An antibody Fv against a DUF6894 domain

An arginine stood out at this site, a positive charge on a helix otherwise rich in aspartate and glutamate. Beside the helix lay hydrophobic strand residues and a polar loop. The target was a DUF6894 domain-containing protein from Hyphomicrobiales, possibly a single domain of it, and the binder was an antibody Fv. All structures and binding changes here came from a model's assessment of each variant's interface, and none was measured.

Target sequence: MKRYYFDLYNGDGLVSDENGQLFESPEQARAEAIRILHDIARDEMPDRDLVKITLKMRDTGGTQVLEASLTLNAAWTA

Starting Fv, numbered sequentially along each chain: VH: QVQLQESGAEVMKPGASVKISCKATGYTFTDYYMEWMKQRPGGGLEYIGEIDPEDGDTYYNEKFKGKATFTADTSSNTAYMQLSSLTSEDSAVYYCARRGYTIKYWGQGTTLTVSS VL: DIELTQSPATLSVTPGDSVSLSCRASQSVTFGLHWYQQKSHEPPRLLIKYAKQLASGIPSRFSGSGSGTDFTLSINSVETEDFGMYFCGQRYYSLLTFGGGTKLEIK

Backbone model:
Amino acid sequence: MKRYYFDLYNGDGLVSDENGQLFESPEQARAEAIRILHDIARDEMPDRDLVKITLKMRDTGGTQVLEASLTLNAAWTA
Amino acid sequence: QVQLQESGAEVMKPGASVKISCKATGYTFTDYYMEWMKQRPGGGLEYIGEIDPEDGDTYYNEKFKGKATFTADTSSNTAYMQLSSLTSEDSAVYYCARRGYTIKYWGQGTTLTVSS
Amino acid sequence: DIELTQSPATLSVTPGDSVSLSCRASQSVTFGLHWYQQKSHEPPRLLIKYAKQLASGIPSRFSGSGSGTDFTLSINSVETEDFGMYFCGQRYYSLLTFGGGTKLEIK
Repeated sequence: MKRYYFDLYNGDGLVSDENGQLFESPEQARAEAIRILHDIARDEMPDRDLVKITLKMRDTGGTQVLEASLTLNAAWTA
Repeated sequence: QVQLQESGAEVMKPGASVKISCKATGYTFTDYYMEWMKQRPGGGLEYIGEIDPEDGDTYYNEKFKGKATFTADTSSNTAYMQLSSLTSEDSAVYYCARRGYTIKYWGQGTTLTVSS
Repeated sequence: DIELTQSPATLSVTPGDSVSLSCRASQSVTFGLHWYQQKSHEPPRLLIKYAKQLASGIPSRFSGSGSGTDFTLSINSVETEDFGMYFCGQRYYSLLTFGGGTKLEIK
């Protein structure tokens, strides 16, 4: 079991994870990060033409070990 | 406009089964899981589970396994929840909701009354 | 499973009062918890996301604070339309859990 911390960057600011979650493996933590990112991005997409959501995962030493982003940019070209 | 329209109120006898519908409009039905919640009178909300309308994959809260069954019909953009072997404990308002990290879009609720 | 304990169960106030509602989680929640308002015969409405961020269209008299296991919803100068039920909620993997609610009622 290792503790990882998730930080969320959305259009409304930084949401820091101060306490983290325990995971059986870094692969399980990565899978959770990706699932959270998808859920949050889907919350935002119906309301905006430009969305960038970034999720960063840190270990106990404060080192960022994963970054995942989704970007939607919709613009008329005519 | 995202809208979730549930079926009307039901009055049922113990032991029966009921099927509640949730018709989705205003978004691509297969892009989002559909979730279901129970709220007893004067009580809090309980999560029942969810279905992926695209492939029919389901997750059930352990408390509701064997009680609730989810299906989805992509031709009508409608999700269904069946409740079996009804008892008075099943009397509640049932909500469908579109999955998100937070729950932004809710159906209007379906009131189920189970009485002898 | 994460349990959410809300207090008080009922809060009786006069319009214009400022109030705070509490929600305690049995264990730490990653992005904090979310707050919902429910008026009679209506589905819940999202008020605060990620403990502190105001949802779209929600008046600025609502605010959220807290981290870890202890969270607070504050209403500055309660208005008559604010009376109703308030729930905290959170998602862990697929599982949603909600607090038991706080009823805000007129004194």

That arginine, target R42, lay against heavy-chain Y32. CDR-H3 followed the same helix, with heavy-chain R99, Y101, T102 and K104 meeting target residues from I36 to D47. The light chain covered the strands and loop, reaching the helix as well. Each new design was made from the best so far, the working design, and compared with it.

The first design combined heavy-chain G100T/Y101L with light-chain T30R, and the model predicted a weaker interface. Heavy-chain Y101 had covered target I36, D39 and I40, while light-chain T30 had touched target F6 and D17 and hydrogen-bonded to Q21. The altered Fv could not be placed reliably, so there were no new contacts to read and no way to single out one substitution.

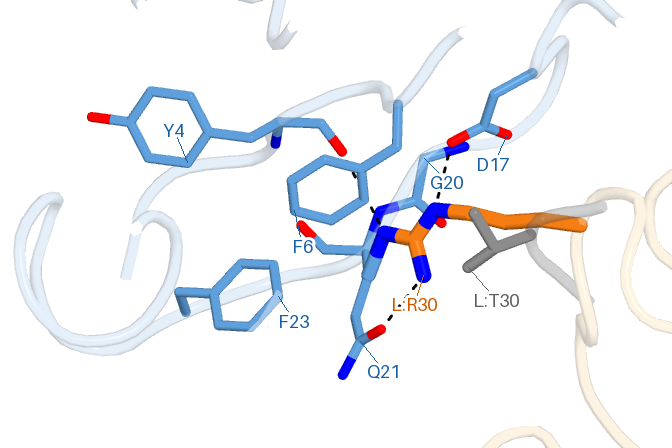
Light-chain T30R near target F6, D17 and Q21, with the old side chain gray, the new one orange and target residues blue. Only one of the repeated predictions is pictured each time, with dashes for its possible hydrogen bonds; the description keeps to bonds found in a majority of the models.

When heavy-chain K104L was introduced, predicted binding held steady. The lysine, in CDR-H3, had formed a salt bridge with target D47, whereas leucine only grazed D43. Exposed ion pairs compete with water, which may be why this one seemed dispensable. The working design kept its lysine.

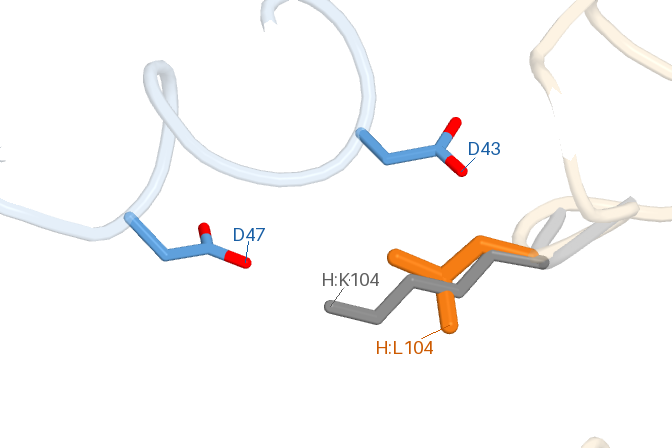
Heavy-chain K104L with target D43 and D47.

The computed effect of light-chain T30I, in CDR-L1, was neutral. Isoleucine gave up threonine's hydrogen bond to target Q21 and its contact with D17, but lay against F6, Q21 and I36. The backbone of light-chain S28 picked up a bond to target Q21, so gains and losses may have cancelled. The substitution was not kept.

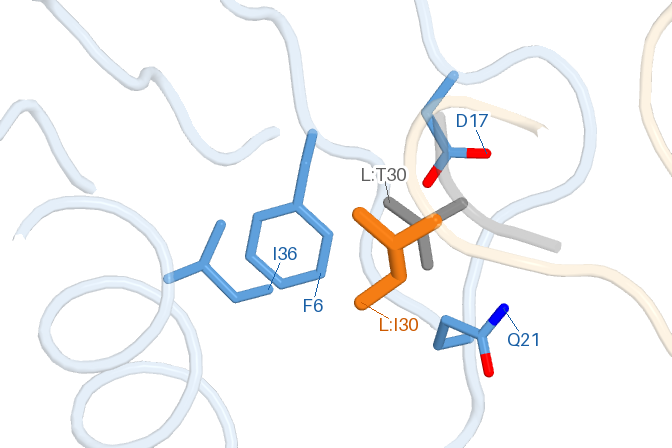
Light-chain T30I with target F6, D17, Q21 and I36.

Next door, light-chain F31I enhanced predicted binding. Phenylalanine had reached across target F6, D7, L8, V15, I36, I40 and L55, while isoleucine touched only V15. Elsewhere, light-chain Y50 gained a hydrogen bond to target E44, light-chain Y93 met target F23, and the light-chain S28 backbone bonded to target Q21, although light-chain K49 lost its salt bridge to target D12. The smaller side chain perhaps let the surrounding loops settle better. This became the working design.

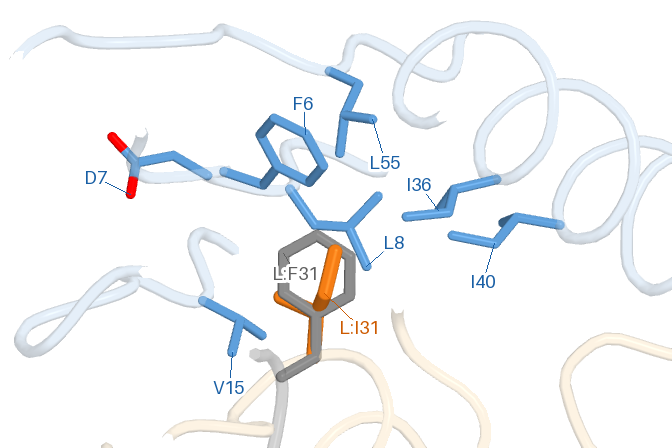
Light-chain F31I with target F6, L8, V15, I36, I40 and L55.

With heavy-chain Y32S/G100V and light-chain K49R, expected binding went down. Heavy-chain Y32 had rested against target R42 and bonded to its backbone, heavy-chain G100 had skimmed target D43, and light-chain K49, in the framework, had paired with target E44. Arginine preserves that charge, but the model found no dependable arrangement in which to check the pairing. The design was set aside.

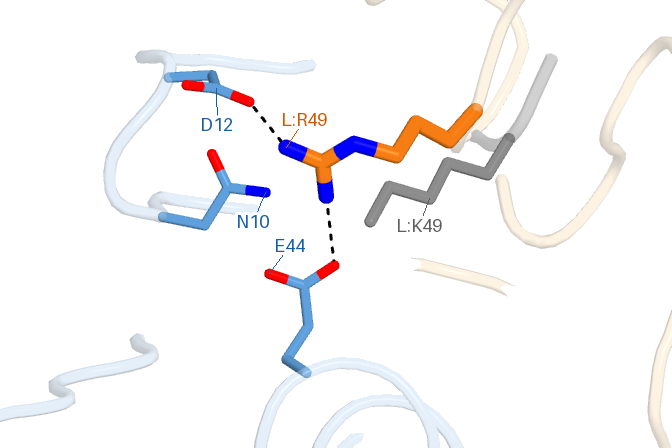
Light-chain K49R with target N10, D12 and E44.

The model said heavy-chain D31L with light-chain Y50F/Y93R weakened the interface. Heavy-chain L31 kept the backbone bond to target R42. Light-chain F50, in CDR-L2, stayed against target L8 and I40 and added V15, but lacked the hydroxyl that had bonded to E44. Light-chain R93, in CDR-L3, traded tyrosine's contacts with target F23, Q28 and E32 for backbone-mediated bonds with L22 and R35. The missing hydroxyl was one plausible cost, though it was never tested alone.

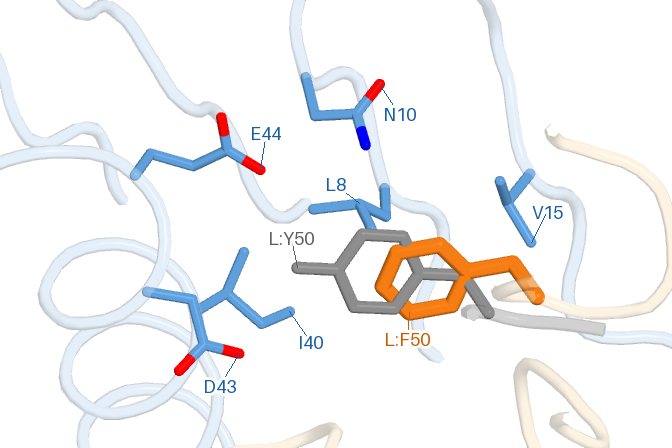
Light-chain Y50F with target L8, V15, I40 and E44.

When heavy-chain Y101N went into the working design, predicted binding declined. Asparagine still touched target D39 and I40, but the contact with I36 and the backbone bond to D43 disappeared. The light chain also shifted, gaining bonds to target D12 and G13 while losing contacts with V15, Q21 and F23. A short amide probably could not cover the helix as the aromatic ring had.

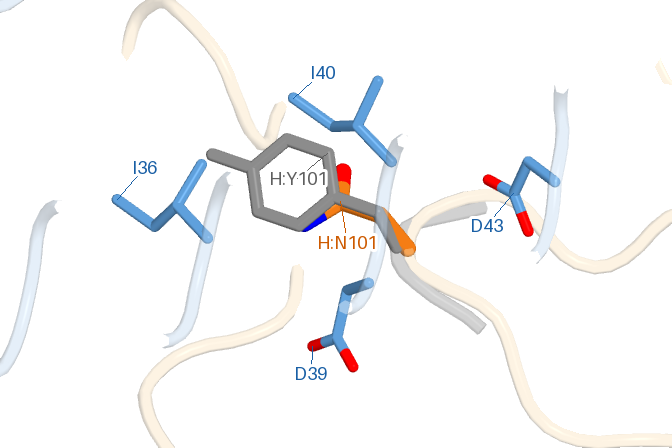
Heavy-chain Y101N with target I36, D39, I40 and D43.

The modelled effect of heavy-chain Y101R was strongly negative. No trustworthy complex emerged, so the explanation could only be inferred. Target D39 and D43 might seem to invite a positive charge, but tyrosine had also covered the hydrophobic I36 and I40, and target R35 and heavy-chain R99 were already close together nearby.

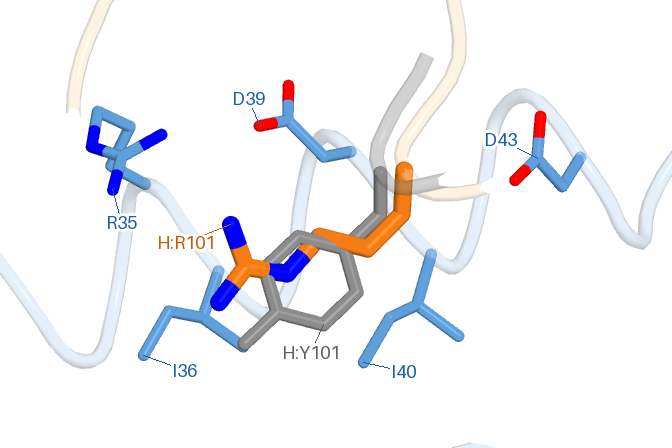
Heavy-chain Y101R with target R35, I36, D39, I40 and D43.

One position along CDR-H3, heavy-chain T102W impaired predicted binding. Threonine had hydrogen-bonded to target D43 through both its backbone and its hydroxyl, whereas tryptophan merely leaned against it. New light-chain contacts with target Q21 and R35 did not make up the difference. The carboxylate apparently preferred a small polar partner, and threonine stayed.

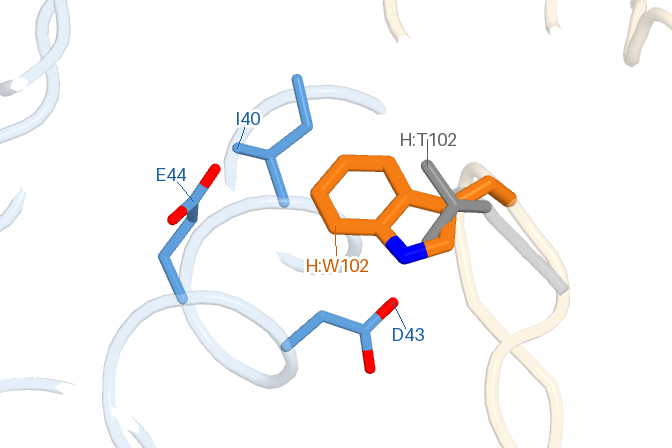
Heavy-chain T102W with target I40, D43 and E44.

For heavy-chain Y32F with light-chain T30S/Y93S, expected binding fell sharply. The substitutions removed the heavy-chain hydroxyl that bonded to the backbone of target R42, trimmed the light-chain threonine beside target D17, and took away the light-chain ring against target F23, Q28 and E32. The resulting complex was too uncertain to show which loss mattered.

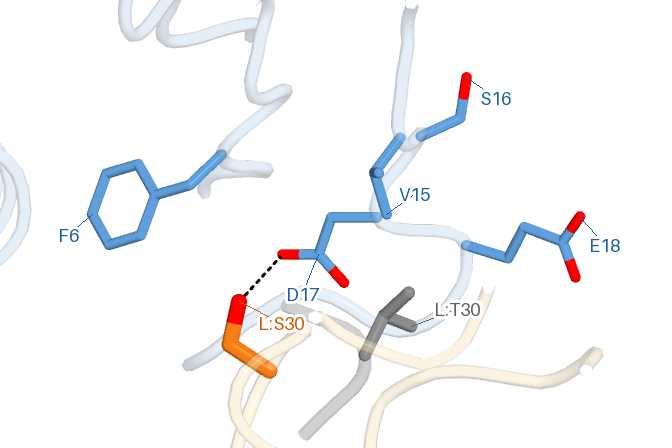
Light-chain T30S with target F6, V15, D17 and E18.

According to the model, light-chain S28D weakened the interface. Serine had sat against target N19 with its backbone bonded to Q21, while aspartate made only glancing contact with N19 and G20. This target loop already carried D17 and E18, so charge repulsion was a reasonable explanation. The substitution was dropped.

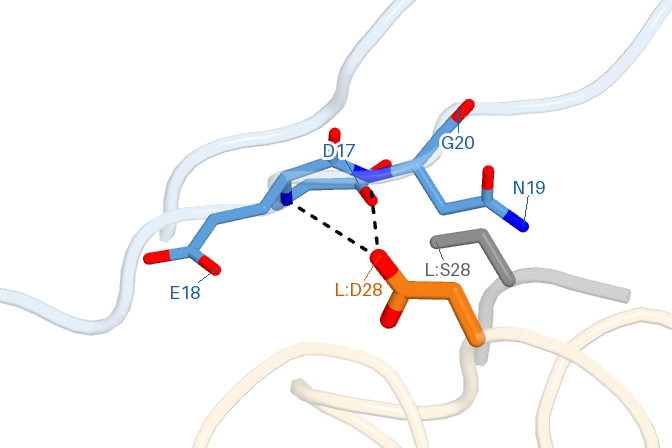
Light-chain S28D with target D17, E18, N19 and G20.

When heavy-chain G100E and light-chain Q27T/Y93Q were introduced together, predicted binding declined steeply. Light-chain Q27 had had no consistent target contact, but light-chain Y93 had engaged target F23, Q28 and E32, and heavy-chain G100 had lain close to target D43. A glutamate beside that aspartate could be unfavorable, although without a credible model of the complex this remained conjecture.

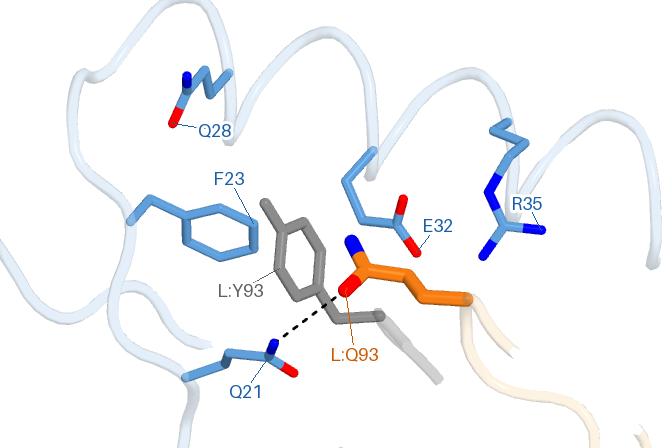
Light-chain Y93Q with target Q21, F23, Q28, E32 and R35.

On its own, heavy-chain Y32S had a neutral computed effect. Serine in this CDR-H1 position hardly reached target R42, losing both the ring contact and the hydrogen bond. Light-chain Y93 meanwhile left target F23 and gained a backbone bond to E32. The R42 contact thus seemed to contribute little, and the earlier decline with Y32S more likely involved its companion substitutions. The working design was unchanged.

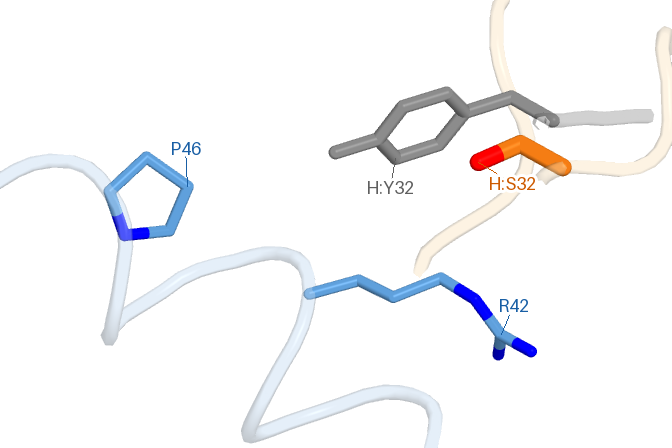
Heavy-chain Y32S with target R42 and P46.

The Fv was then changed by heavy-chain Y101H, and predicted binding suffered. Histidine retained the contacts with target D39 and I40 and the backbone bond to D43, but missed I36, and light-chain S28 lost its bond to target Q21. Together with asparagine and arginine, this suggested that the position needed a large, uncharged ring spanning both target isoleucines.

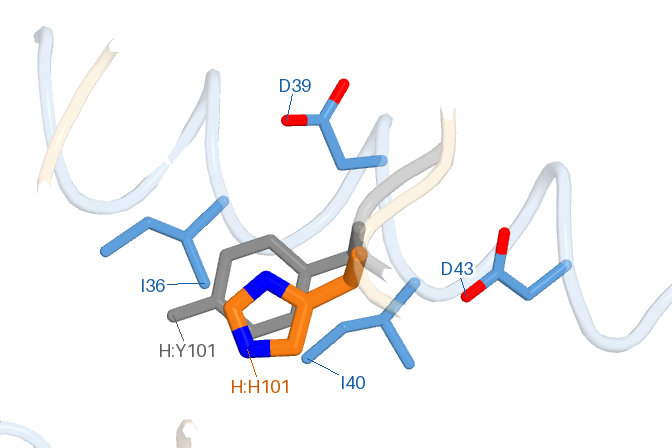
Heavy-chain Y101H with target I36, D39, I40 and D43.

With heavy-chain G100S, expected binding went down. Serine added a hydrogen bond to target D43, which glycine had only brushed, while light-chain S28 lost its bond to target Q21. The local contacts did not explain the decline. Since the combinations with threonine, valine or glutamate here had also fared worse, CDR-H3 may have needed glycine's compactness or backbone freedom.

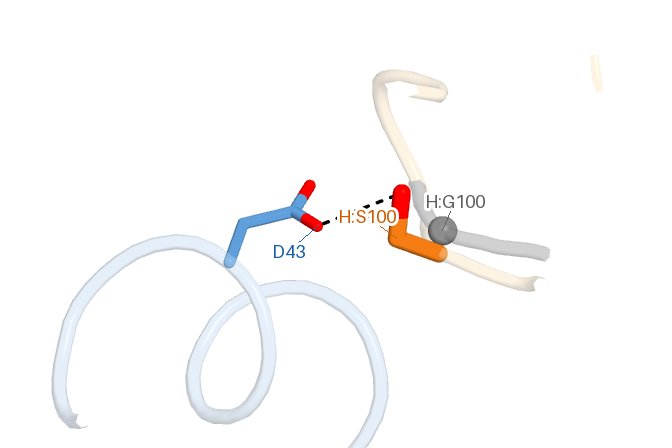
Heavy-chain G100S with target D43.

The model said light-chain V29S greatly strengthened the interface. Valine had just skirted target Q21, and serine itself made only faint contact with F6, D17, G20 and Q21. The new bonds came from its neighbors. The backbone of light-chain S28 switched from target Q21 to N19, and light-chain T30 bonded to target D17 and the backbone of E18. Replacing valine probably let CDR-L1 lie more closely along the target loop. This became the working design.

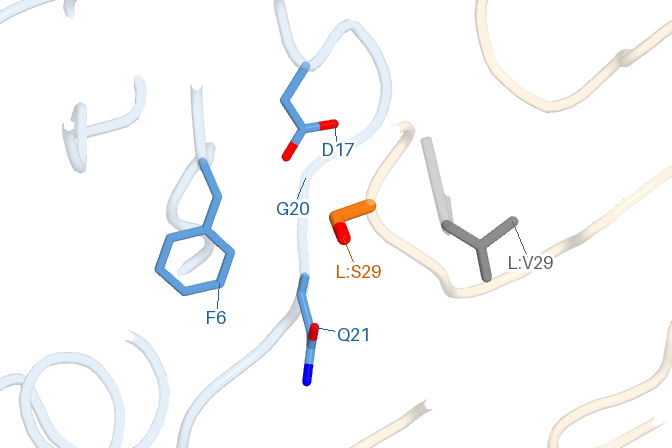
Light-chain V29S with target F6, D17, G20 and Q21.

When light-chain S28N/Y93R/L96V was added, predicted binding improved. Light-chain N28 kept the backbone bond to target N19 and added a hydrogen bond to Q21, as did light-chain S29. Light-chain R93 lost tyrosine's hold on target Q28 but retained F23, E32 and R35, and bonded to Q21 and the L22 backbone. Light-chain position 96 stayed clear of the target. The polar network around Q21 may explain the gain, but no substitution was isolated, and Y93R had also appeared in a weaker design. All three were carried forward.

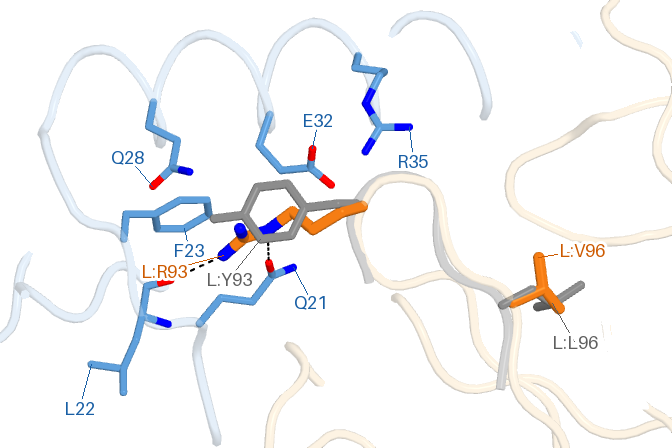
Light-chain Y93R and L96V with target Q21, L22, F23, E32 and R35.

The computed effect of light-chain K52R, in CDR-L2, was neutral. Lysine had only grazed target V15, while arginine formed a salt bridge with E18, and light-chain T30 regained close contact with target D17. As at target D47, an ion pair seemed to count for little, and the substitution was not adopted.

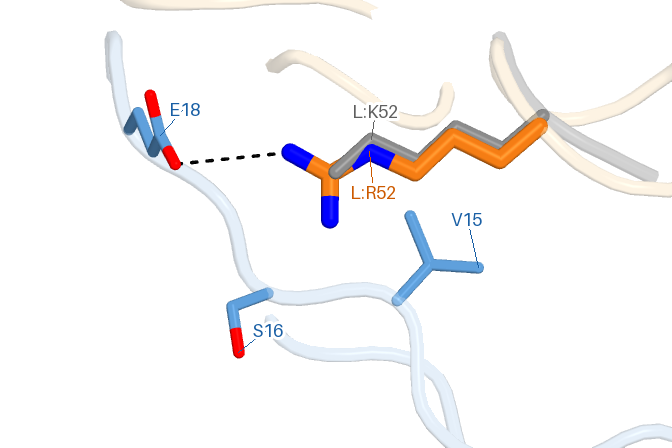
Light-chain K52R with target V15, S16 and E18.

The best design overall carried light-chain S28N/V29S/F31I/Y93R/L96V with the heavy chain unchanged. Its interface was modelled with confidence, and its predicted binding was far better than that of the starting Fv.

Final sequences: VH: QVQLQESGAEVMKPGASVKISCKATGYTFTDYYMEWMKQRPGGGLEYIGEIDPEDGDTYYNEKFKGKATFTADTSSNTAYMQLSSLTSEDSAVYYCARRGYTIKYWGQGTTLTVSS VL: DIELTQSPATLSVTPGDSVSLSCRASQNSTIGLHWYQQKSHEPPRLLIKYAKQLASGIPSRFSGSGSGTDFTLSINSVETEDFGMYFCGQRYRSLVTFGGGTKLEIK

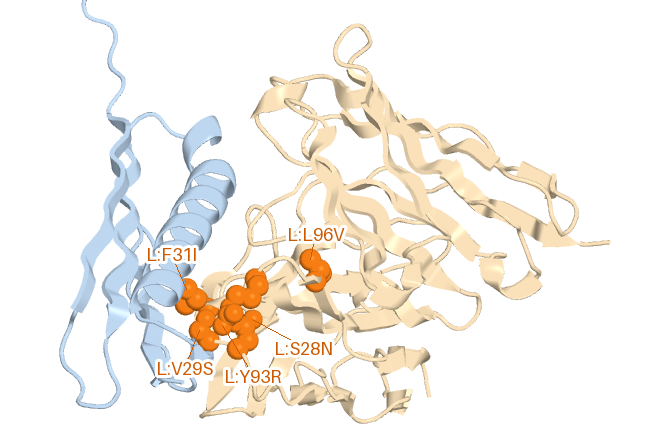
The final complex, with the target pale blue, the Fv pale orange and the side chains that differ from the start as orange spheres.

Along the target helix, the predictions favored tyrosine at heavy-chain 101 to cover I36 and I40, threonine at heavy-chain 102 to hydrogen-bond with D43, and glycine at heavy-chain 100. Along the target loop from D17 to Q21, they favored small, neutral hydrogen-bonding residues in CDR-L1, above all serine at light-chain 29, with isoleucine rather than phenylalanine at light-chain 31 against target L8 and V15. The best design also placed light-chain N28 and R93 at target Q21 and kept light-chain K49 and Y50 at target E44, though their individual contributions were untested.

The predictions argued against acid at light-chain 28, a smaller or charged residue at heavy-chain 101, bulk at heavy-chain 102 and even a small side chain at heavy-chain 100. They were largely indifferent to the tyrosine against target R42 and to salt bridges with target D47 and E18. Acidic as the site was, the model favored close fit and hydrogen bonding over extra charge pairs.